# Nanobody mutations against the bacterial protein YbaQ

The target was YbaQ, a putative bacterial helix-turn-helix transcriptional regulator, and the sequence used may be a single domain of it. Its site was a largely hydrophobic helical surface bordered by basic side chains and loops. All structures and binding changes here came from a computational model that assessed predicted interfaces, and none were measured.

Target: MTAYIPPKHPGAILLEKFLIPLGITQLVLSKDVNIPLRRINEICRGKRSMTPETAFRLAIYFQMSPEVWLVMQHRYELELIKQKDAVRLKREVRPFSGVIGDIAACYQ

Starting nanobody: QVQLQESGGGLVQPGGSLRLSCTASESILKIFMMGWYRQISGKERELVARIMLRNGRTDYSDSVKGRFTITRDNTKNTVYLQMNSLKRGDTAVYYCNALVFSDGDFDWIWGQGTQVTVSS

Predicted starting complex, target first:
Amino acid sequence: MTAYIPPKHPGAILLEKFLIPLGITQLVLSKDVNIPLRRINEICRGKRSMTPETAFRLAIYFQMSPEVWLVMQHRYELELIKQKDAVRLKREVRPFSGVIGDIAACYQ
Amino acid sequence: QVQLQESGGGLVQPGGSLRLSCTASESILKIFMMGWYRQISGKERELVARIMLRNGRTDYSDSVKGRFTITRDNTKNTVYLQMNSLKRGDTAVYYCNALVFSDGDFDWIWGQGTQVTVSS
């Protein structure tokens, strides 16, 4: 079953689905992945984007594909754009017409 | 959606053994982690054992180390908990859980629980 679930910031997923259930504090994570605690905290609070380097460090730590974290970050950003900017962007961008056609037809 | 089915609980004498099974309704390849928790009457659920399904790494609570073993069978989408040298203090409802990736998110899914009773 597929429901409408707003995408979460990947930092919220990290905190709520990994750190809390596994009993890992942000301080322990910070030390083990060598990322400053302030940055870990900002990511978990949804205040900082998850970068490719952070995603890679987390992937080594949890032994998973780094792309999982980046996909979650990109989905989050795209959903924000859909909610806040889609009308403006649709006005600013002219869709491809779908008719490139014979070049002679374009000269009329 | 992934569903978990536990089995194997029952009544056993102290020093006895039981094997619990937890079968997932979908491929275990979508599951990052599976584990067993228990709830002793009047207490909060506590970790018993868990396994990372991609690399097989296991963790155990101190109270069960050396007595319990968690293993997996990916072909049957099943995780097992072999419980040896059971004590009265192991009496609890045992729950299977799993961390599942679906629709760009991770979710913890729980089974319904199976009773293990250790009594003389």

Both chains were numbered sequentially, with no antibody numbering scheme. The starting nanobody served as the first baseline. Its CDR3 lay against target residues I13, K17, F18, P21, L22, M64, V68, M72 and R75, while CDR1 and CDR2 reached L22, Q63 and M64. All mutations were in the nanobody.

## F101→Q/D105→A/D107→E

Computed binding stayed about level with these three CDR3 mutations, and the baseline was kept. Q101 only grazed target V68, where F101 had packed. A105 gave up the aspartate's contact with target I13 and salt bridge to K17, whereas the still acidic E107 kept its own bridge to K17.

Elsewhere, nanobody F106 lost its backbone hydrogen bond to target K17, and nanobody R50 gained a hydrogen bond to the backbone of target L22. The contacts alone did not explain why the losses cost so little.

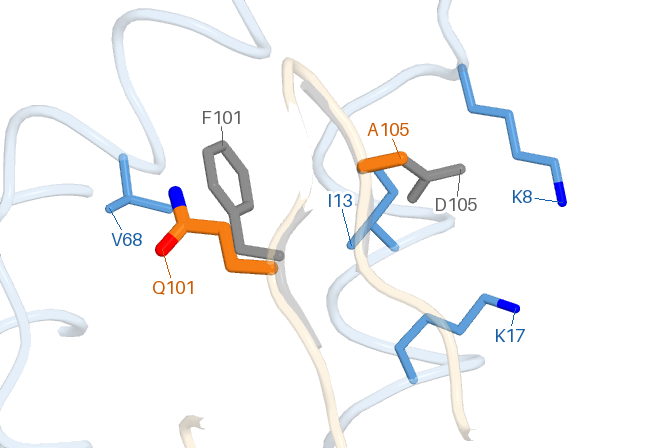
D105→A and F101→Q near target K8, I13, K17 and V68, with old side chains in gray, new ones in orange and target residues in blue. Dashes in these pictures mark polar contacts in a single prediction; the discussion ignores those that don't recur across predictions.

## D107→A

D107→A lowered computed binding and was dropped. The aspartate had formed a salt bridge with target K17, which alanine cannot do. The mutant could not be placed reliably on the target, so its contacts were unknown. Since glutamate had been tolerated here, the negative charge was probably what mattered.

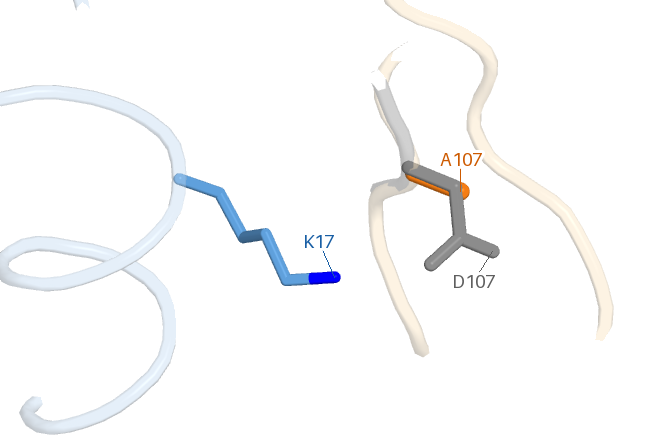
D107→A beside target K17.

## R50→E/D107→G

This pair was expected to make a much weaker binder, with no dependable pose. R50, in CDR2, had packed against target L22, and glutamate offered a shorter chain of opposite charge. Glycine again removed the acid facing target K17. Either could have contributed, and neither was kept.

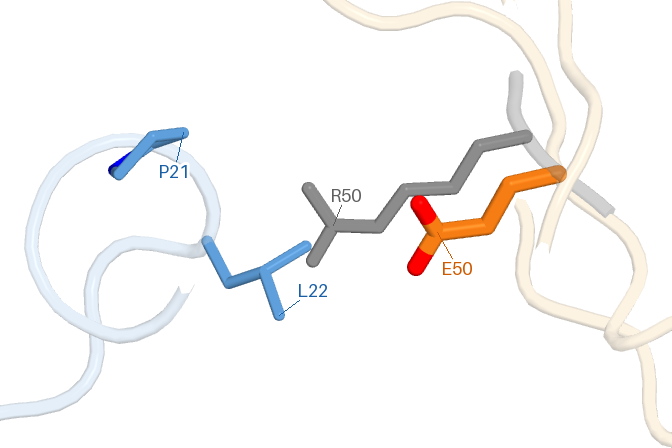
R50→E with target P21 and L22.

## L99→I/D103→F/D105→P

Computed binding fell sharply, and the triple mutant was set aside. In CDR3, L99 had packed on target F18, the D103 backbone had hydrogen-bonded to target R75, and D105 had contacted target I13 and K17. Isoleucine branches closer to the backbone, phenylalanine adds bulk and proline restricts the chain. Together they may have distorted the loop, but the pose was too uncertain to tell.

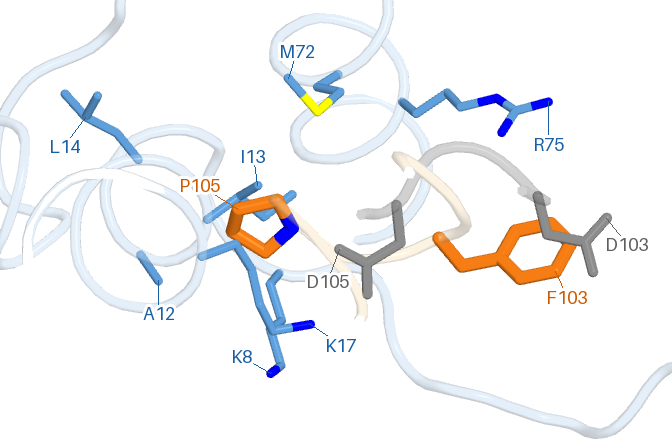
D105→P and D103→F laid onto the baseline pose, near target residues including K8, I13, K17 and R75.

## R54→Y/L99→V/D107→N

A large drop in computed binding ruled out this combination, which had no reliable pose. R54, in CDR2, had only brushed target Q63. Valine shortened the side chain that met target F18, and asparagine kept the size of D107 without its charge for target K17. The CDR3 changes were plausible causes, though they were not separated from R54→Y.

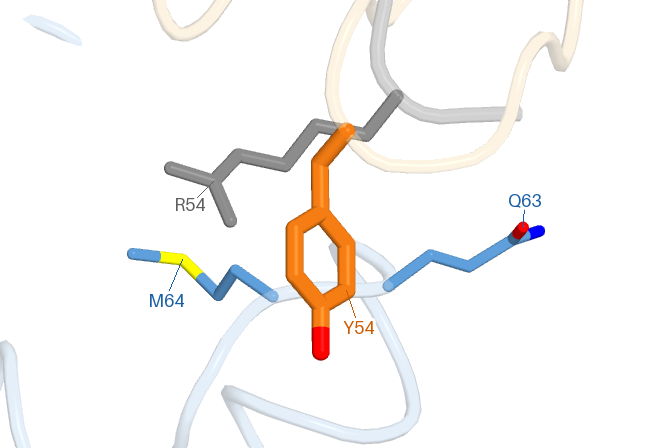
R54→Y near target Q63 and M64.

## R50→N/R54→Y/G104→R

The model expected a weaker binder and left its placement uncertain, so the baseline stood. Asparagine had less reach than R50 for target L22, and tyrosine replaced a marginal contact with target Q63. G104, in CDR3, had lain just within reach of target I13, M72 and R75. An arginine there might have been repelled by R75.

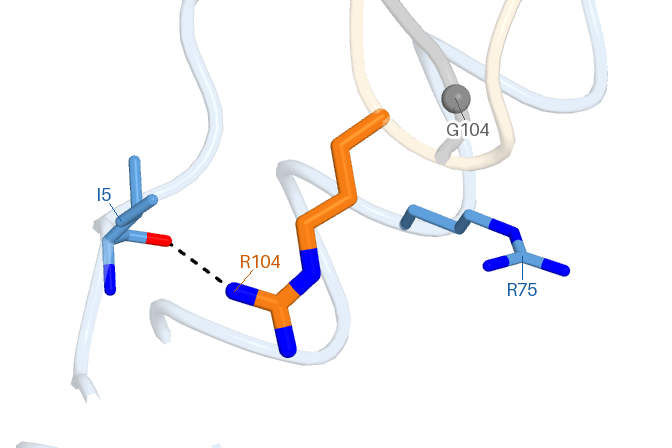
G104→R with target I5 and R75.

## R50→L/F106→L/W108→D

Computed binding went down, and these mutations were discarded. F106 had nestled among target I13, K17, F18, M64, V68 and M72, with a backbone hydrogen bond to K17. W108 had covered target K17, P21 and L22 and hydrogen-bonded to the K17 backbone. Losing both CDR3 rings probably reduced hydrophobic packing, although no clear pose confirmed this, and R50 had also changed beside target L22.

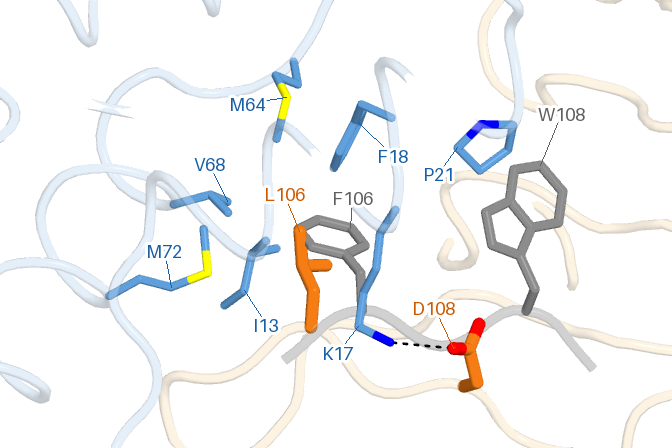
F106→L and W108→D against target I13, K17, F18, P21, M64, V68 and M72.

## R54→T/F106→D

This mutant was predicted to bind far more weakly and was not carried forward. Its pose was unresolved. R54 had made little contact with target Q63, so F106→D was the likelier cause: burying a carboxylate among target I13, F18, M64, V68 and M72 would be costly.

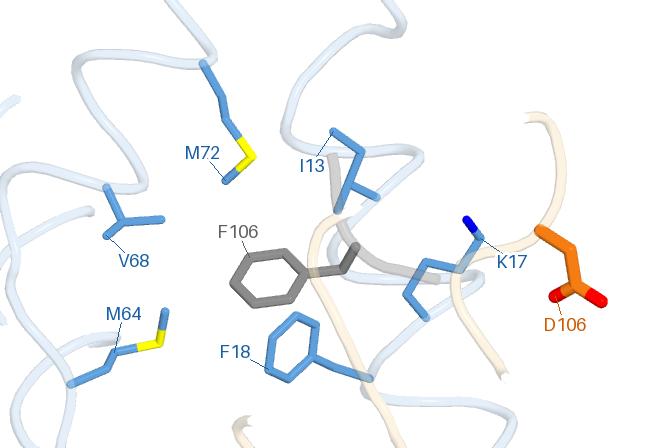
F106→D laid onto the baseline pose, among target I13, K17, F18, M64, V68 and M72.

## F106→S

On its own, F106→S cut computed binding steeply and left no trustworthy pose, so phenylalanine stayed. This isolated the importance of position 106. A small, polar serine presumably could not fill the hydrophobic pocket around target F18 and V68, even without the burden of a charge.

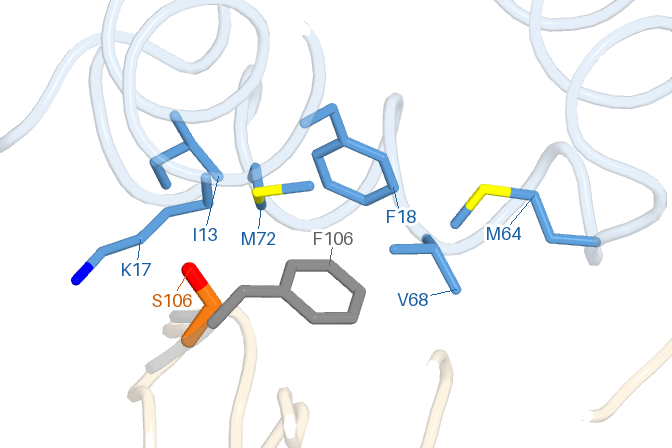
F106→S among target I13, K17, F18, M64, V68 and M72.

## R54→F/L99→D/F106→S

A much weaker binder was again predicted, with no settled pose, and the baseline held. F106→S could have accounted for that by itself. L99→D also put a charge where leucine had met target F18, while the effect of R54→F near target Q63 could not be read.

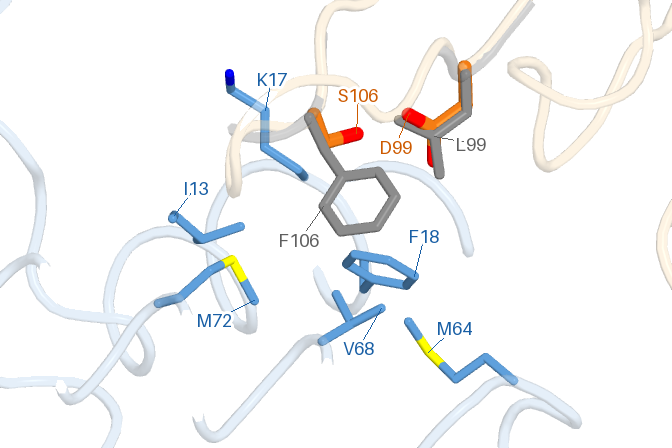
F106→S and L99→D laid onto the baseline pose, with target I13, K17, F18, M64, V68 and M72.

## L99→F/D107→G

Computed binding dropped a long way, and the pair was rejected. Phenylalanine kept position 99 hydrophobic but may have crowded target F18. Glycine removed the salt-bridge partner of target K17 and may have loosened CDR3. The model gave no firm pose to check either idea.

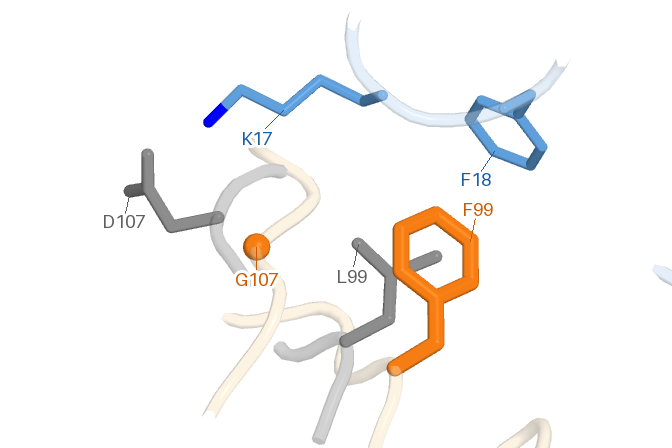
L99→F and D107→G beside target K17 and F18.

## N55→Y/D103→Y/W108→F

These mutations gave a weaker predicted binder with an uncertain pose and were not adopted. The tyrosines replaced N55, a CDR2 hydrogen-bond partner of target Q63, and D103, whose backbone had bonded to target R75. F108 remained aromatic but offered less surface for target P21 and L22, and lacked the indole NH that could donate to the K17 backbone.

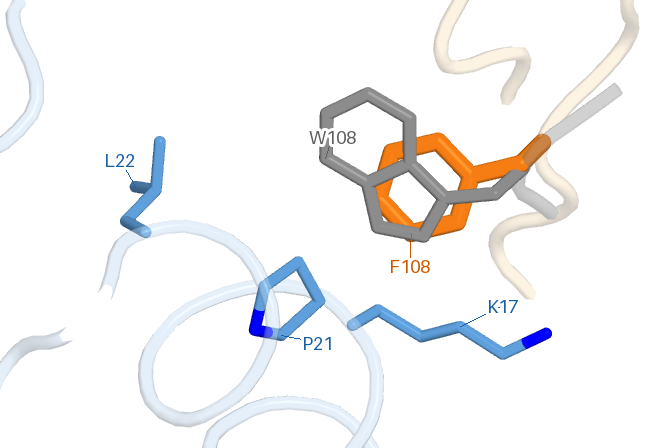
W108→F with target K17, P21 and L22.

## G104→F

G104→F raised computed binding greatly and became the new baseline. Glycine had only skimmed target I13, M72 and R75, whereas phenylalanine packed against V71 and R75. The ring probably covered unused surface, since both valine and the long stem of arginine suit a flat hydrophobic partner.

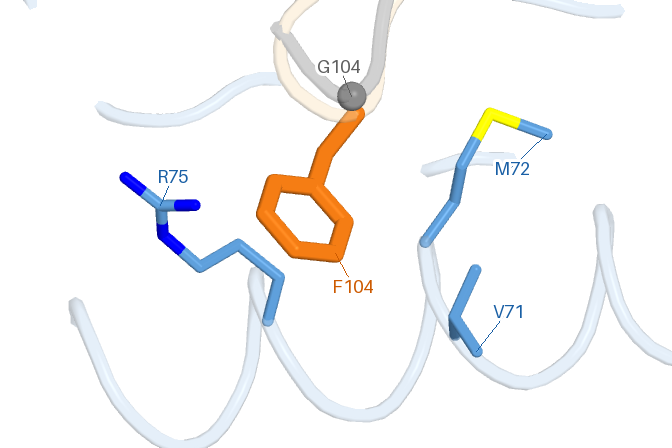
G104→F near target V71, M72 and R75.

## D105→K

Reversing this charge sent computed binding far below the new baseline, so aspartate was retained. In that baseline, D105 packed on target K8 and I13 and formed salt bridges with K8 and K17. K105 held no stable contact, and nanobody F106 lost its backbone hydrogen bond to target K17.

The earlier mutant containing A105 had lost similar contacts with little net effect. That suggested repulsion from the target's lysines mattered here, beyond the missing bridges.

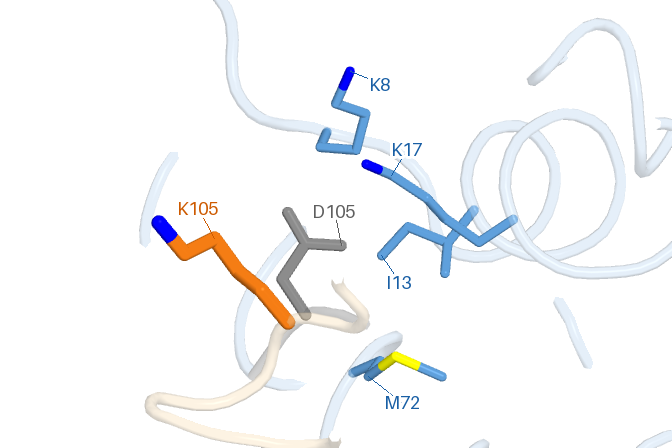
D105→K with target K8, I13, K17 and M72.

## F106→T

With threonine at 106, the nanobody was expected to be a far weaker binder, and the mutation was dropped. No convincing pose emerged. Like serine, threonine was probably too small and polar to replace the ring between target I13, F18, M64, V68 and M72, even with F104 present.

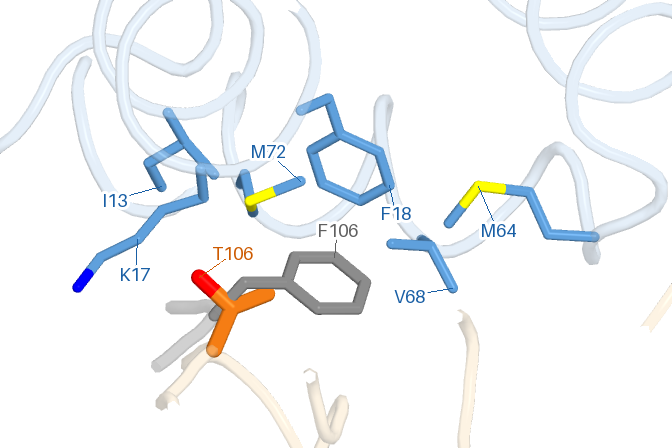
F106→T among target I13, K17, F18, M64, V68 and M72.

## L99→K/D107→L

Computed binding went down heavily, leaving the baseline in place. The pose was unreliable, but both substitutions looked chemically mismatched. A charged lysine replaced the leucine on target F18, and a nonpolar leucine replaced the acid paired with target K17.

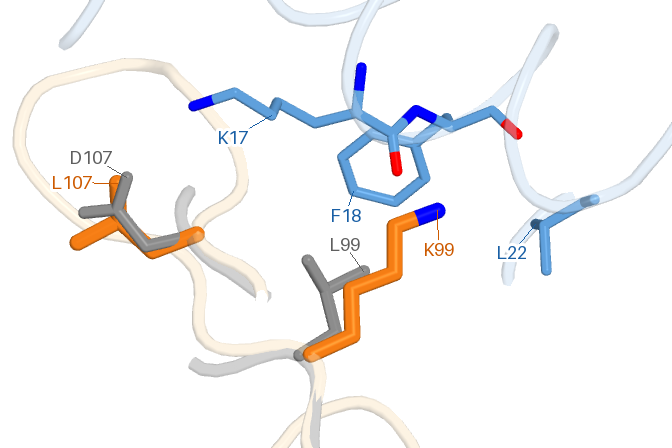
L99→K and D107→L laid onto the baseline pose, near target K17, F18 and L22.

## F32→V/M52→T/R57→T

Computed binding went up, and all three mutations entered the baseline. In CDR1, F32 had packed on target F18, F62 and M64, while V32 kept only M64. In CDR2, M52 had scarcely reached target F62 and Q63, and R57 had made no lasting contact.

Both threonines hydrogen-bonded to target Q63, and T52 also packed against it. Short hydroxyl side chains appeared to suit this polar loop residue, although no single mutation could be credited.

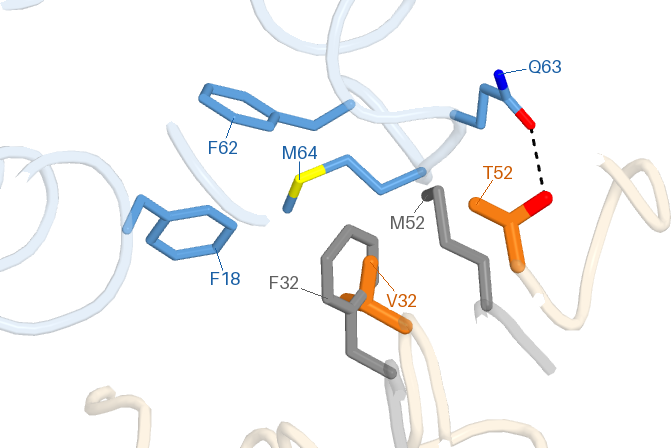
F32→V and M52→T with target F18, F62, Q63 and M64.

## L29→S/N55→G

This pair was expected to give a stronger binder and was carried forward as the baseline. Position 29, in CDR1, had no persistent target contact as either leucine or serine. N55 had by now been packing on target Q63, which glycine only grazed. The contacts did not account for the gain, though a change in loop conformation was possible.

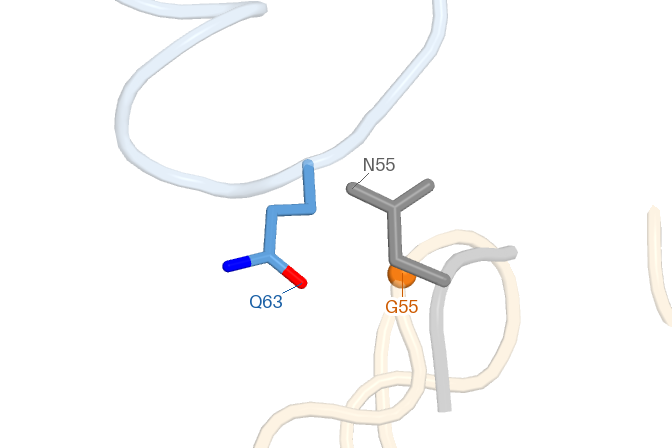
N55→G beside target Q63.

## F104→V

F104→V reduced computed binding, so phenylalanine was kept. Valine lost the packing on target V71 and R75 and made only glancing contact with I13, M72 and R75, much as glycine had. Hydrophobicity alone seemed insufficient without the ring's reach.

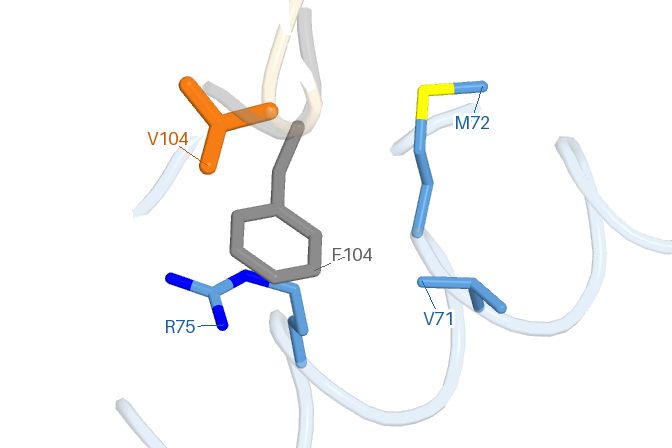
F104→V near target V71, M72 and R75.

## The final design

The best design carried L29→S/F32→V/M52→T/N55→G/R57→T/G104→F. It was expected to be a much stronger binder than the starting nanobody, and its interface was predicted with confidence.

Final nanobody: QVQLQESGGGLVQPGGSLRLSCTASESISKIVMMGWYRQISGKERELVARITLRGGTTDYSDSVKGRFTITRDNTKNTVYLQMNSLKRGDTAVYYCNALVFSDFDFDWIWGQGTQVTVSS

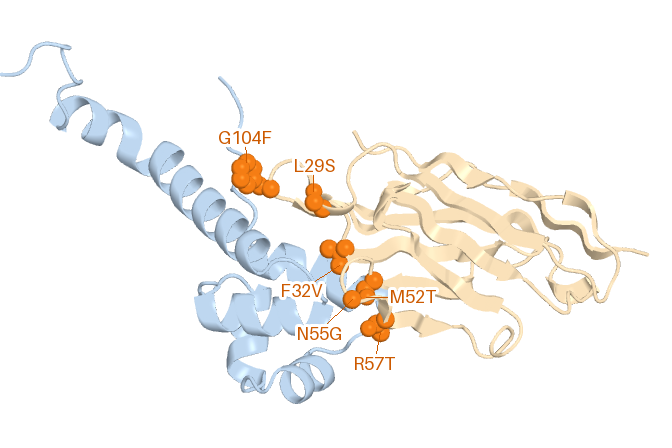
The final complex, with the target in pale blue, the nanobody in pale orange and side chains that differ from the start as orange spheres.

## What the predictions favored against YbaQ

CDR3 carried most of the modelled interface. Single mutations supported a large aromatic side chain at nanobody position 106, in the pocket of target I13, F18, M64, V68 and M72, and another at 104, reaching target V71 and R75. Nanobody L99 on target F18 and W108 on target P21 and L22 also looked worth keeping, though they were changed only in combinations.

The predictions favored an acid at nanobody position 107, facing target K17. Aspartate at 105 paired with target K8 and K17, although alanine was tolerated in one combination. In CDR2, threonines at 52 and 57 hydrogen-bonded to target Q63 as part of a favorable set with V32.

The changes to avoid, by these predictions, were small or polar residues at 106, a short side chain at 104, a positive charge at 105 and loss of the negative charge at 107.